The target is B-cell lymphoma/leukemia 10 (BCL10).

Target sequence: MEPTALSLTEEDLTEVKKDALENLRVYLCEKIIAERHFDHLRAKKILSREDTEEISCRTSSRKRAGKLLDYLQENPKGLDTLVESIRREKTQNFLIQKITDEVLKLRNIKLEHLKGKDQTQGLIHASAFQKSKIKCKTKQIGNNYYSFFFYHM

Starting binder: QLRILKTIEYENTEAKSDEEVEEYFEDQKLLGLRLMLLLGANAAKGTMIAEKDKNGKPYIKTMKITIYTN

Structure prediction before any mutation:
């Protein structure tokens, strides 16, 4: 087997993202304000005008968020585009970390099943470092400026 | 040659202390690595600017993560 076993197919990754949305549904329905994302999701052709009208007809914020997630789960680019919209909106950046942690968890589980090998590590991100030719450089200038750079050799 | 695949930026994140600022940076470092792996990308870079408000309380003015691919 080749070293690219750390890569998932497009179809596998789509399933991982769909599963992540389902796992986070209760949390996201509580936090997402669906209407804030309509413009970006329409611009990226994830939602139609009719879709936004269907969502807006729901009588509570939780129900509107739930309907939005229903549409996103069925679009392969839905989750990525929602993340872009959350970033652009800027007031709920904590959601990005929550979403990416869940996707990473599920991706790692699927990759481990595909590999069939026991590479027991204490931490998931520690496992990624050990397995990969990834280098990291960090810099701090005073208490005001911090940077990091991860790269493949 | 690396090309920018995605850029994510956060602004005006609160922190309770200078220690929380450093913890936030470490968390963002892990997030950058996770995004790089999730997207099958070649590199991830993060830059963070921290400042103090008028009361001397720290906050993260900007945190920018850029994901690169070939």
């Amino acid at each position: 087997m080749e070293p690219t076993a750390l890569s998932l197919t497009e179809e596998d990754l789509t399933e991982v993202k769909k599963d992540a949305l389902e796992n986070l549904r209760v949390y996201l329905c509580e936090k997402i304000i669906a209407e804030r994302h309509f413009d970006h999701l329409r611009a990226k052709k994830i939602l139609s005008r009719e879709d936004t009208e269907e969502i807006s007809c729901r009588t509570s914020s939780r129900k509107r968020a739930g309907k939005l997630l229903d549409y996103l789960q069925e679009n392969p680019k839905g989750l990525d585009t929602l993340v872009e919209s959350i970033r652009r909106e800027k007031t709920q950046n904590f959601l990005i970390q929550k979403i990416t942690d869940e996707v990473l968890k599920l991706r790692n589980i699927k990759l481990e099943h595909l590999k069939g090998k026991d590479q027991t590590q204490g931490l998931i991100h520690a496992s990624a470092f050990q397995k990969s030719k990834i280098k990291c450089k960090t810099k701090q200038i005073g208490n005001n400026y911090y940077s990091f750079f991860f790269y493949h050799m | 040659q690396l090309r920018i695949l995605k850029t994510i930026e956060y602004e005006n994140t609160e922190a309770k202390s200078d220690e929380e600022v450093e913890e936030y940076f470490e968390d963002q470092k892990l997030l950058g690595l996770r995004l790089m792996l999730l997207l099958g990308a070649n590199a991830a870079k993060g830059t963070m600017i921290a400042e103090k408000d008028k009361n001397g309380k720290p906050y993260i003015k900007t945190m920018k993560i850029t994901i690169y691919t070939n």

All structures here are computed, and every verdict on binding comes from a prediction rather than a measurement.

## Design 1

Problem: If we introduce Y to E at position 10 and R to D at position 34, should we expect the binder to improve?

Solution: Yes, improvement is expected. Neither original residue holds a steady contact. In a shifted pose, strand residue E10 grazes target K90, while helical D34 rests against target I96 and Q97 and hydrogen-bonds with Q97 and T100. Binder L31 and L37 also gain contacts. Neither mutation can be credited alone, and both enter the running best.

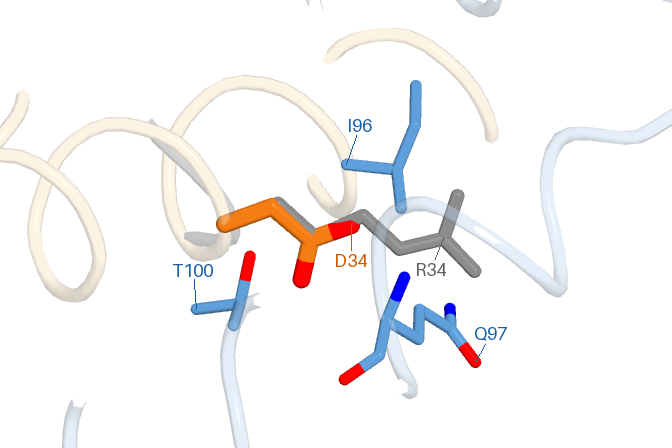
R to D at position 34, with the old side chain gray, the new orange, and target I96, Q97 and T100 blue. Dashes in these pictures mark polar contacts in a single prediction; the text goes by what most predictions agree on, which may be fewer bonds.

## Design 2

Problem: Is the variant with L to F at position 38 and A to V at position 41 a stronger binder?

Solution: No, it is predicted to bind about as well. On the helix, F38 keeps target V103 and trades V83 for K17, L79, I99 and T100. Loop position 41 loses its backbone hydrogen bond to target H152. Gains and losses may cancel, and neither mutation is kept.

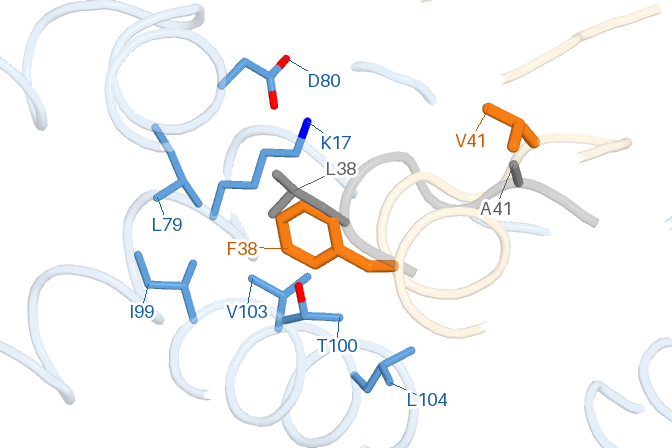
L to F at position 38 and A to V at position 41, with target K17, L79, I99 and V103.

## Design 3

Problem: How do K to F at position 29 and M to T at position 36 alter recognition of the target?

Solution: Predicted recognition worsens. Helical F29 meets target F148 and F150, as lysine does. Further along, the shorter T36 keeps target F150 but loses I134 and H152. Reduced packing may explain the decline, though neither mutation is isolated.

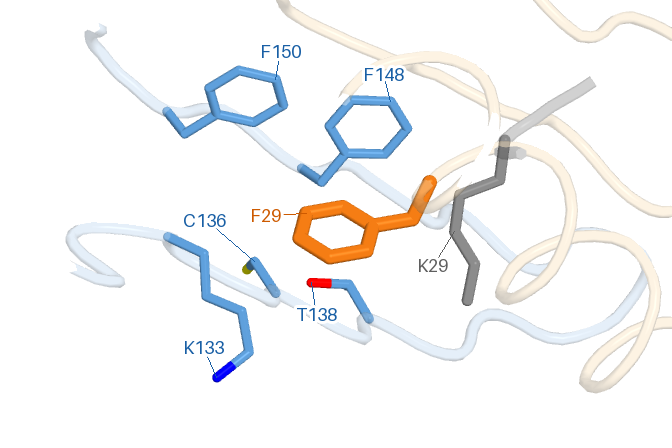
K to F at position 29, with target F148 and F150.

## Design 4

Problem: Should K to P at position 45 be considered a gain-of-binding mutation?

Solution: No, it is predicted to lose binding heavily. K45 lies against target F149, in the binder strand that pairs with the target's strand. With proline, no reliable complex emerges. Proline suits strands poorly, but losing lysine itself may also matter.

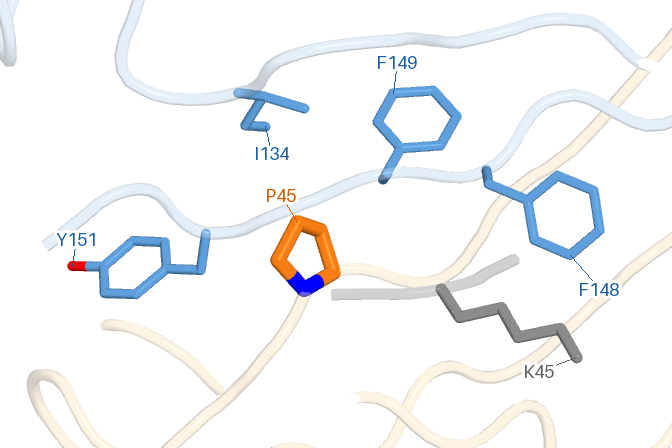
K to P at position 45, with target F148, F149 and Y151.

## Design 5

Problem: Does binding get worse or better with M to Y at position 48?

Solution: Worse, the model suggests. Either strand residue packs against target Y146 and pairs with its backbone. With tyrosine, however, binder V21 and E22 lose Y146, and binder F25 loses target T138. The rigid ring may crowd the neighbouring helix.

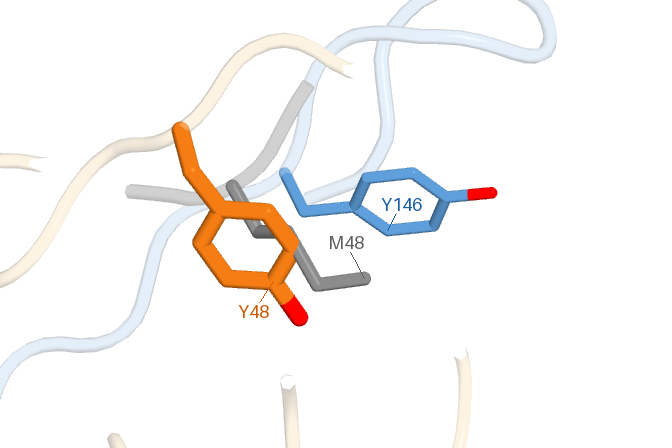
M to Y at position 48, with target Y146.

## Design 6

Problem: Does K to L at position 45 make this a better binder?

Solution: No, a far worse one is predicted. Leucine might seem a natural partner for target F149, yet the model cannot place this binder with confidence. Since leucine also suits strands, lysine's reach or charge probably matters, though its contacts do not show how.

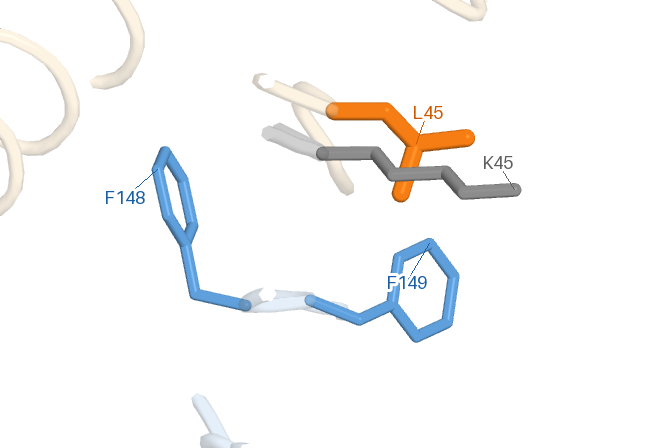
K to L at position 45, overlaid on the earlier pose with target F148 and F149.

## Design 7

Problem: If we introduce T to M at position 47, should we expect improvement?

Solution: No, expect a steep decline. T47 only brushes target Y145, Y146 and S147, yet methionine leaves no dependable pose. Threonine branches close to the backbone and favors strands, so its role may be structural.

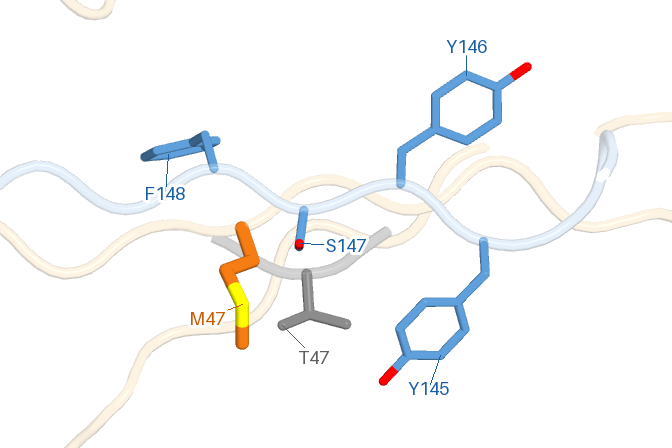
T to M at position 47, overlaid on the earlier pose with target Y145, Y146 and S147.

## Design 8

Problem: Is the variant with T to L at position 47 a stronger binder?

Solution: No, it is predicted to be much weaker. Again, light contact with the target's strand gives way to an uncertain pose. Leucine and methionine are both larger and lack threonine's hydroxyl and early branch, any of which could matter.

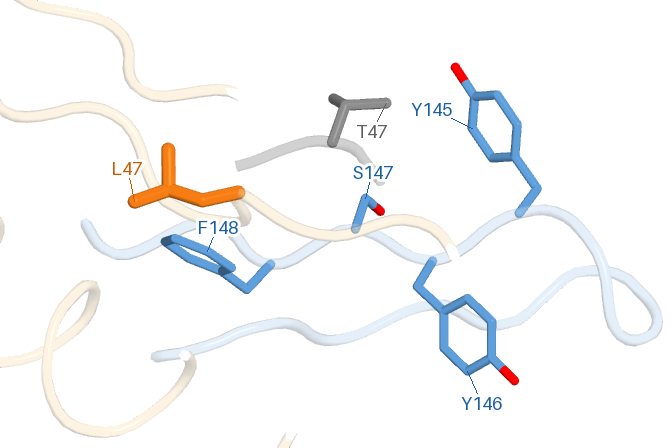
T to L at position 47, overlaid on the earlier pose with target Y145, Y146 and S147.

## Design 9

Problem: How does E to P at position 10 alter recognition?

Solution: Predicted recognition is essentially unchanged. The faint contact with target K90 disappears, and binder E22 and F25 lose target Y146 and T138, respectively. Glutamate seems dispensable in this pose, but stays in the running best.

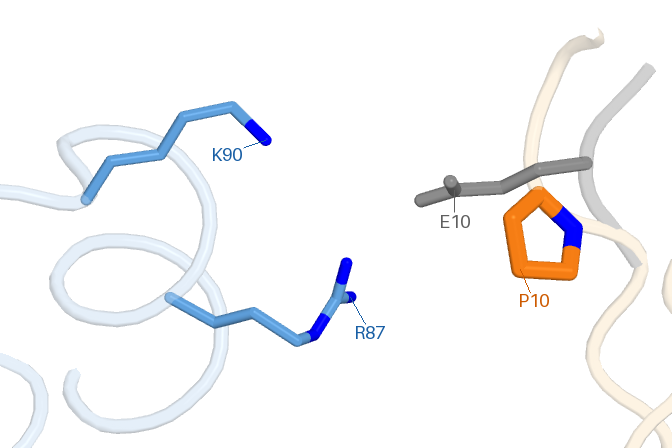
E to P at position 10, with target R87 and K90.

## Design 10

Problem: Do F to Q at position 25 and K to I at position 29 make a gain-of-binding variant?

Solution: No, it loses predicted binding. Helical F25 covers target T138, Y146, S147 and F148, whereas Q25 retains only Y146. I29 adds Y146 to lysine's contacts, while binder V21 and E22 lose it. The missing aromatic ring is a plausible cause, though the mutations come together.

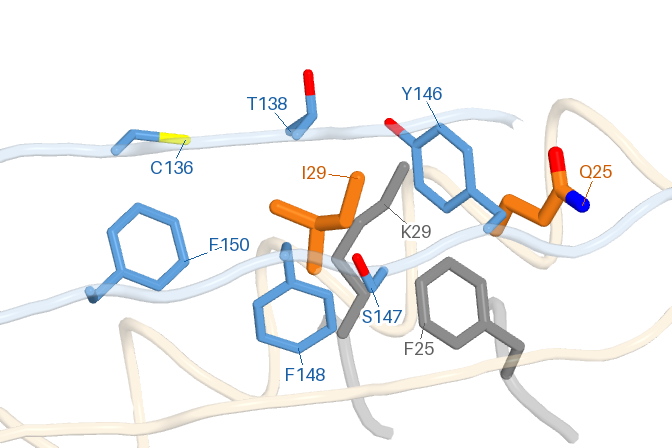
F to Q at position 25 and K to I at position 29, with target Y146, F148 and F150.

## Design 11

Problem: Does binding get worse or better with A to Q at position 44?

Solution: Worse, according to the prediction. Q44 keeps alanine's packing and backbone pairing with target F150 and adds F148. Elsewhere, binder M36 loses target I134, and binder A50 loses a hydrogen bond to target N144. The longer side chain may disturb a close fit.

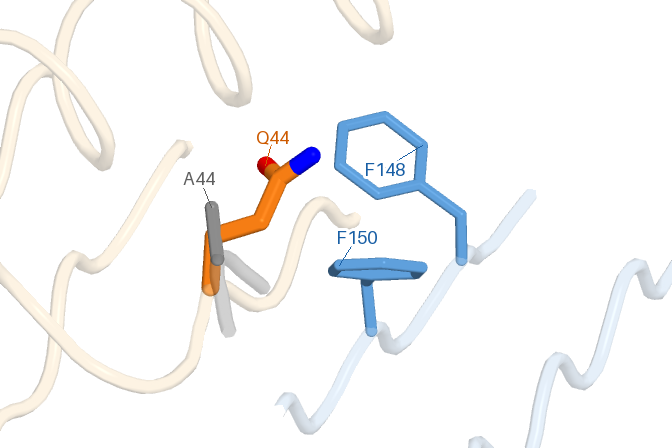
A to Q at position 44, with target F148 and F150.

## Design 12

Problem: Does A to S at position 44 make this a better binder?

Solution: No, it is predicted to be no different. Serine gives up packing against target F150 but preserves the backbone pairing. Taken with glutamine, this suggests that smallness matters more than hydrophobicity here. Alanine stays.

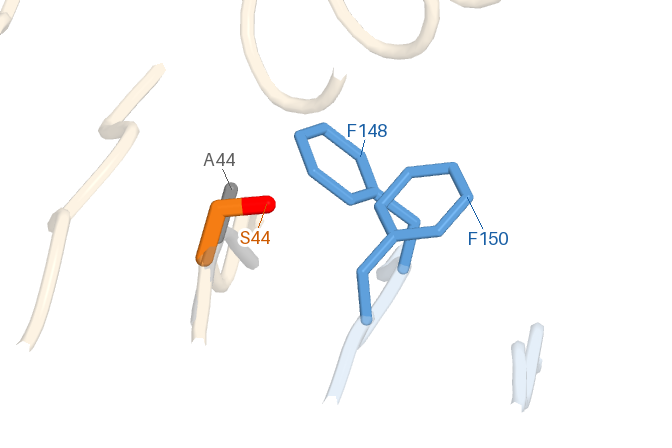
A to S at position 44, with target F148 and F150.

## Design 13

Problem: If we introduce K to L at position 29 and L to I at position 33, should we expect improvement?

Solution: No, expect a decline. Both helical positions still meet target F150, and L29 keeps F148, though binder A50 loses a hydrogen bond to target N144. The contacts offer little explanation, and neither mutation is isolated.

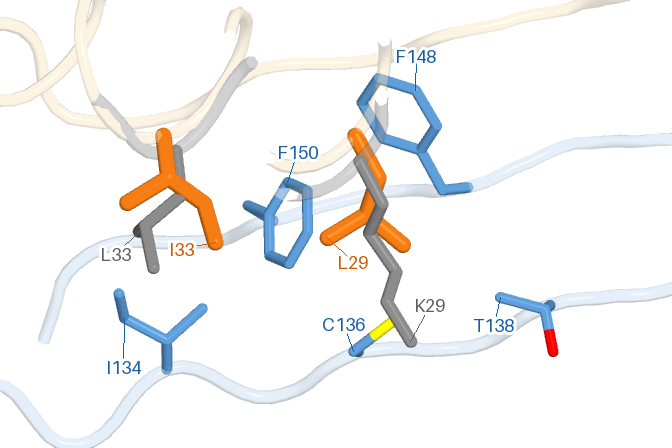
K to L at position 29 and L to I at position 33, with target F148 and F150.

## Design 14

Problem: Is the variant with F to S at position 25 a stronger binder?

Solution: No, it is predicted to be far weaker. No trustworthy pose remains once serine replaces the ring lying across target Y146, S147 and F148. Together with the glutamine variant, this points to a need for a large nonpolar side chain.

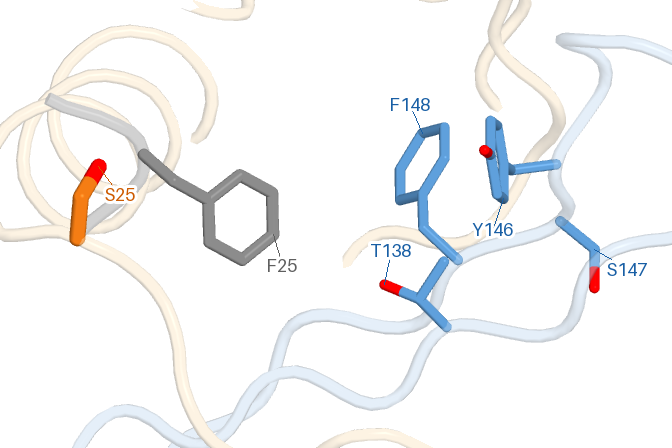
F to S at position 25, with target T138, Y146, S147 and F148.

## Design 15

Problem: How does A to V at position 50 alter recognition?

Solution: Predicted recognition improves. V50 preserves the backbone hydrogen bonds to target N144 and adds packing against N144 and Y146, although a few helix contacts lapse. Valine favors strands and probably fills this end of the pairing better. It joins the running best.

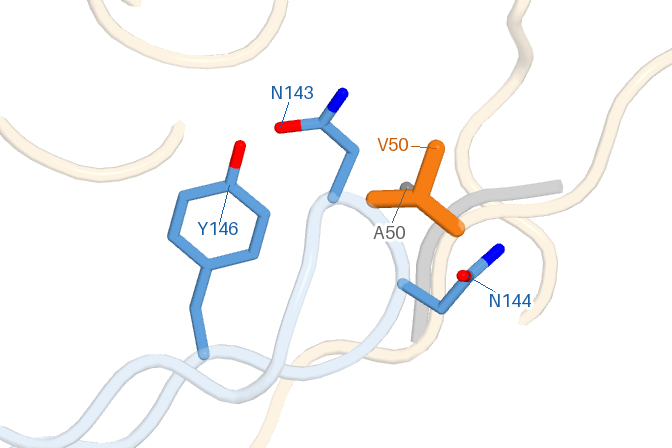
A to V at position 50, with target N143, N144 and Y146.

## Design 16

Problem: Should E to Q at position 23 be considered a gain-of-binding mutation?

Solution: Yes, a large gain is predicted. Helical E23 has no lasting contact, whereas Q23 rests against target P3 and hydrogen-bonds to the backbone of T4. Unlike glutamate, its amide can donate a hydrogen bond. The pose also shifts: binder L5 gains target V83 and I96, salt bridges to target E84 and R88 break, and binder R3 approaches the like-charged target R87. The benefit may therefore reflect the whole rearrangement. The mutation is kept.

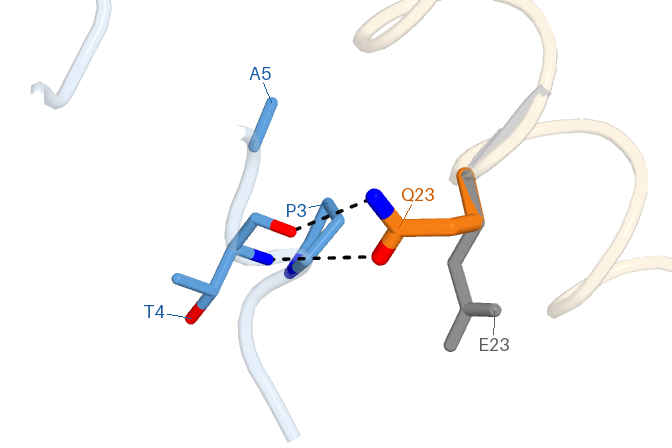
E to Q at position 23, with target P3, T4 and A5.

## What the predictions favor

The best design carries E10, Q23, D34 and V50. It is predicted to bind far better than the start, with a confidently modelled interface.

Final binder: QLRILKTIEEENTEAKSDEEVEQYFEDQKLLGLDLMLLLGANAAKGTMIVEKDKNGKPYIKTMKITIYTN

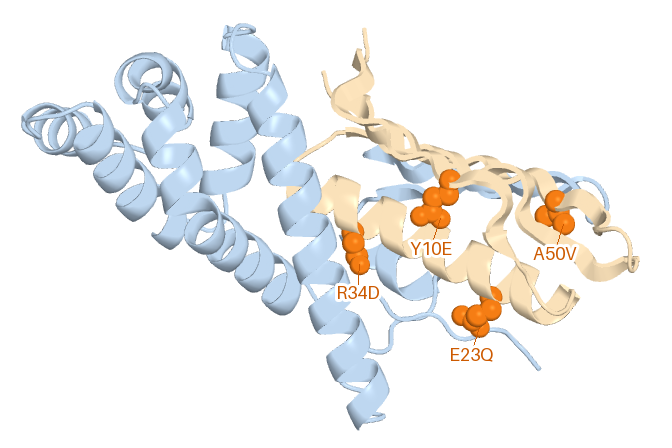
The whole final complex, target pale blue and binder pale orange, with side chains that differ from the start as orange spheres.

The predictions favor a binder strand whose positions 42, 44, 46, 48 and 50 pair with the target's backbone from H152 to N144. Along it, they prefer a small residue at 44, lysine at 45, threonine at 47, flexible methionine at 48 and valine at 50.

On the binder's helix, they favor aromatic F25 against target Y146 and F148, and an amide at 23 beside target P3 and T4. In the final model, binder K29, L33 and M36 cover target F150, L38 meets target L13, V16 and V103, and D34 forms a salt bridge with target R107.

The changes to avoid are small or polar residues at 25, proline or leucine at 45, and larger side chains at 44, 47 or 48. Hydrophobic replacements at 29 also fare poorly, though they are only tried alongside other mutations.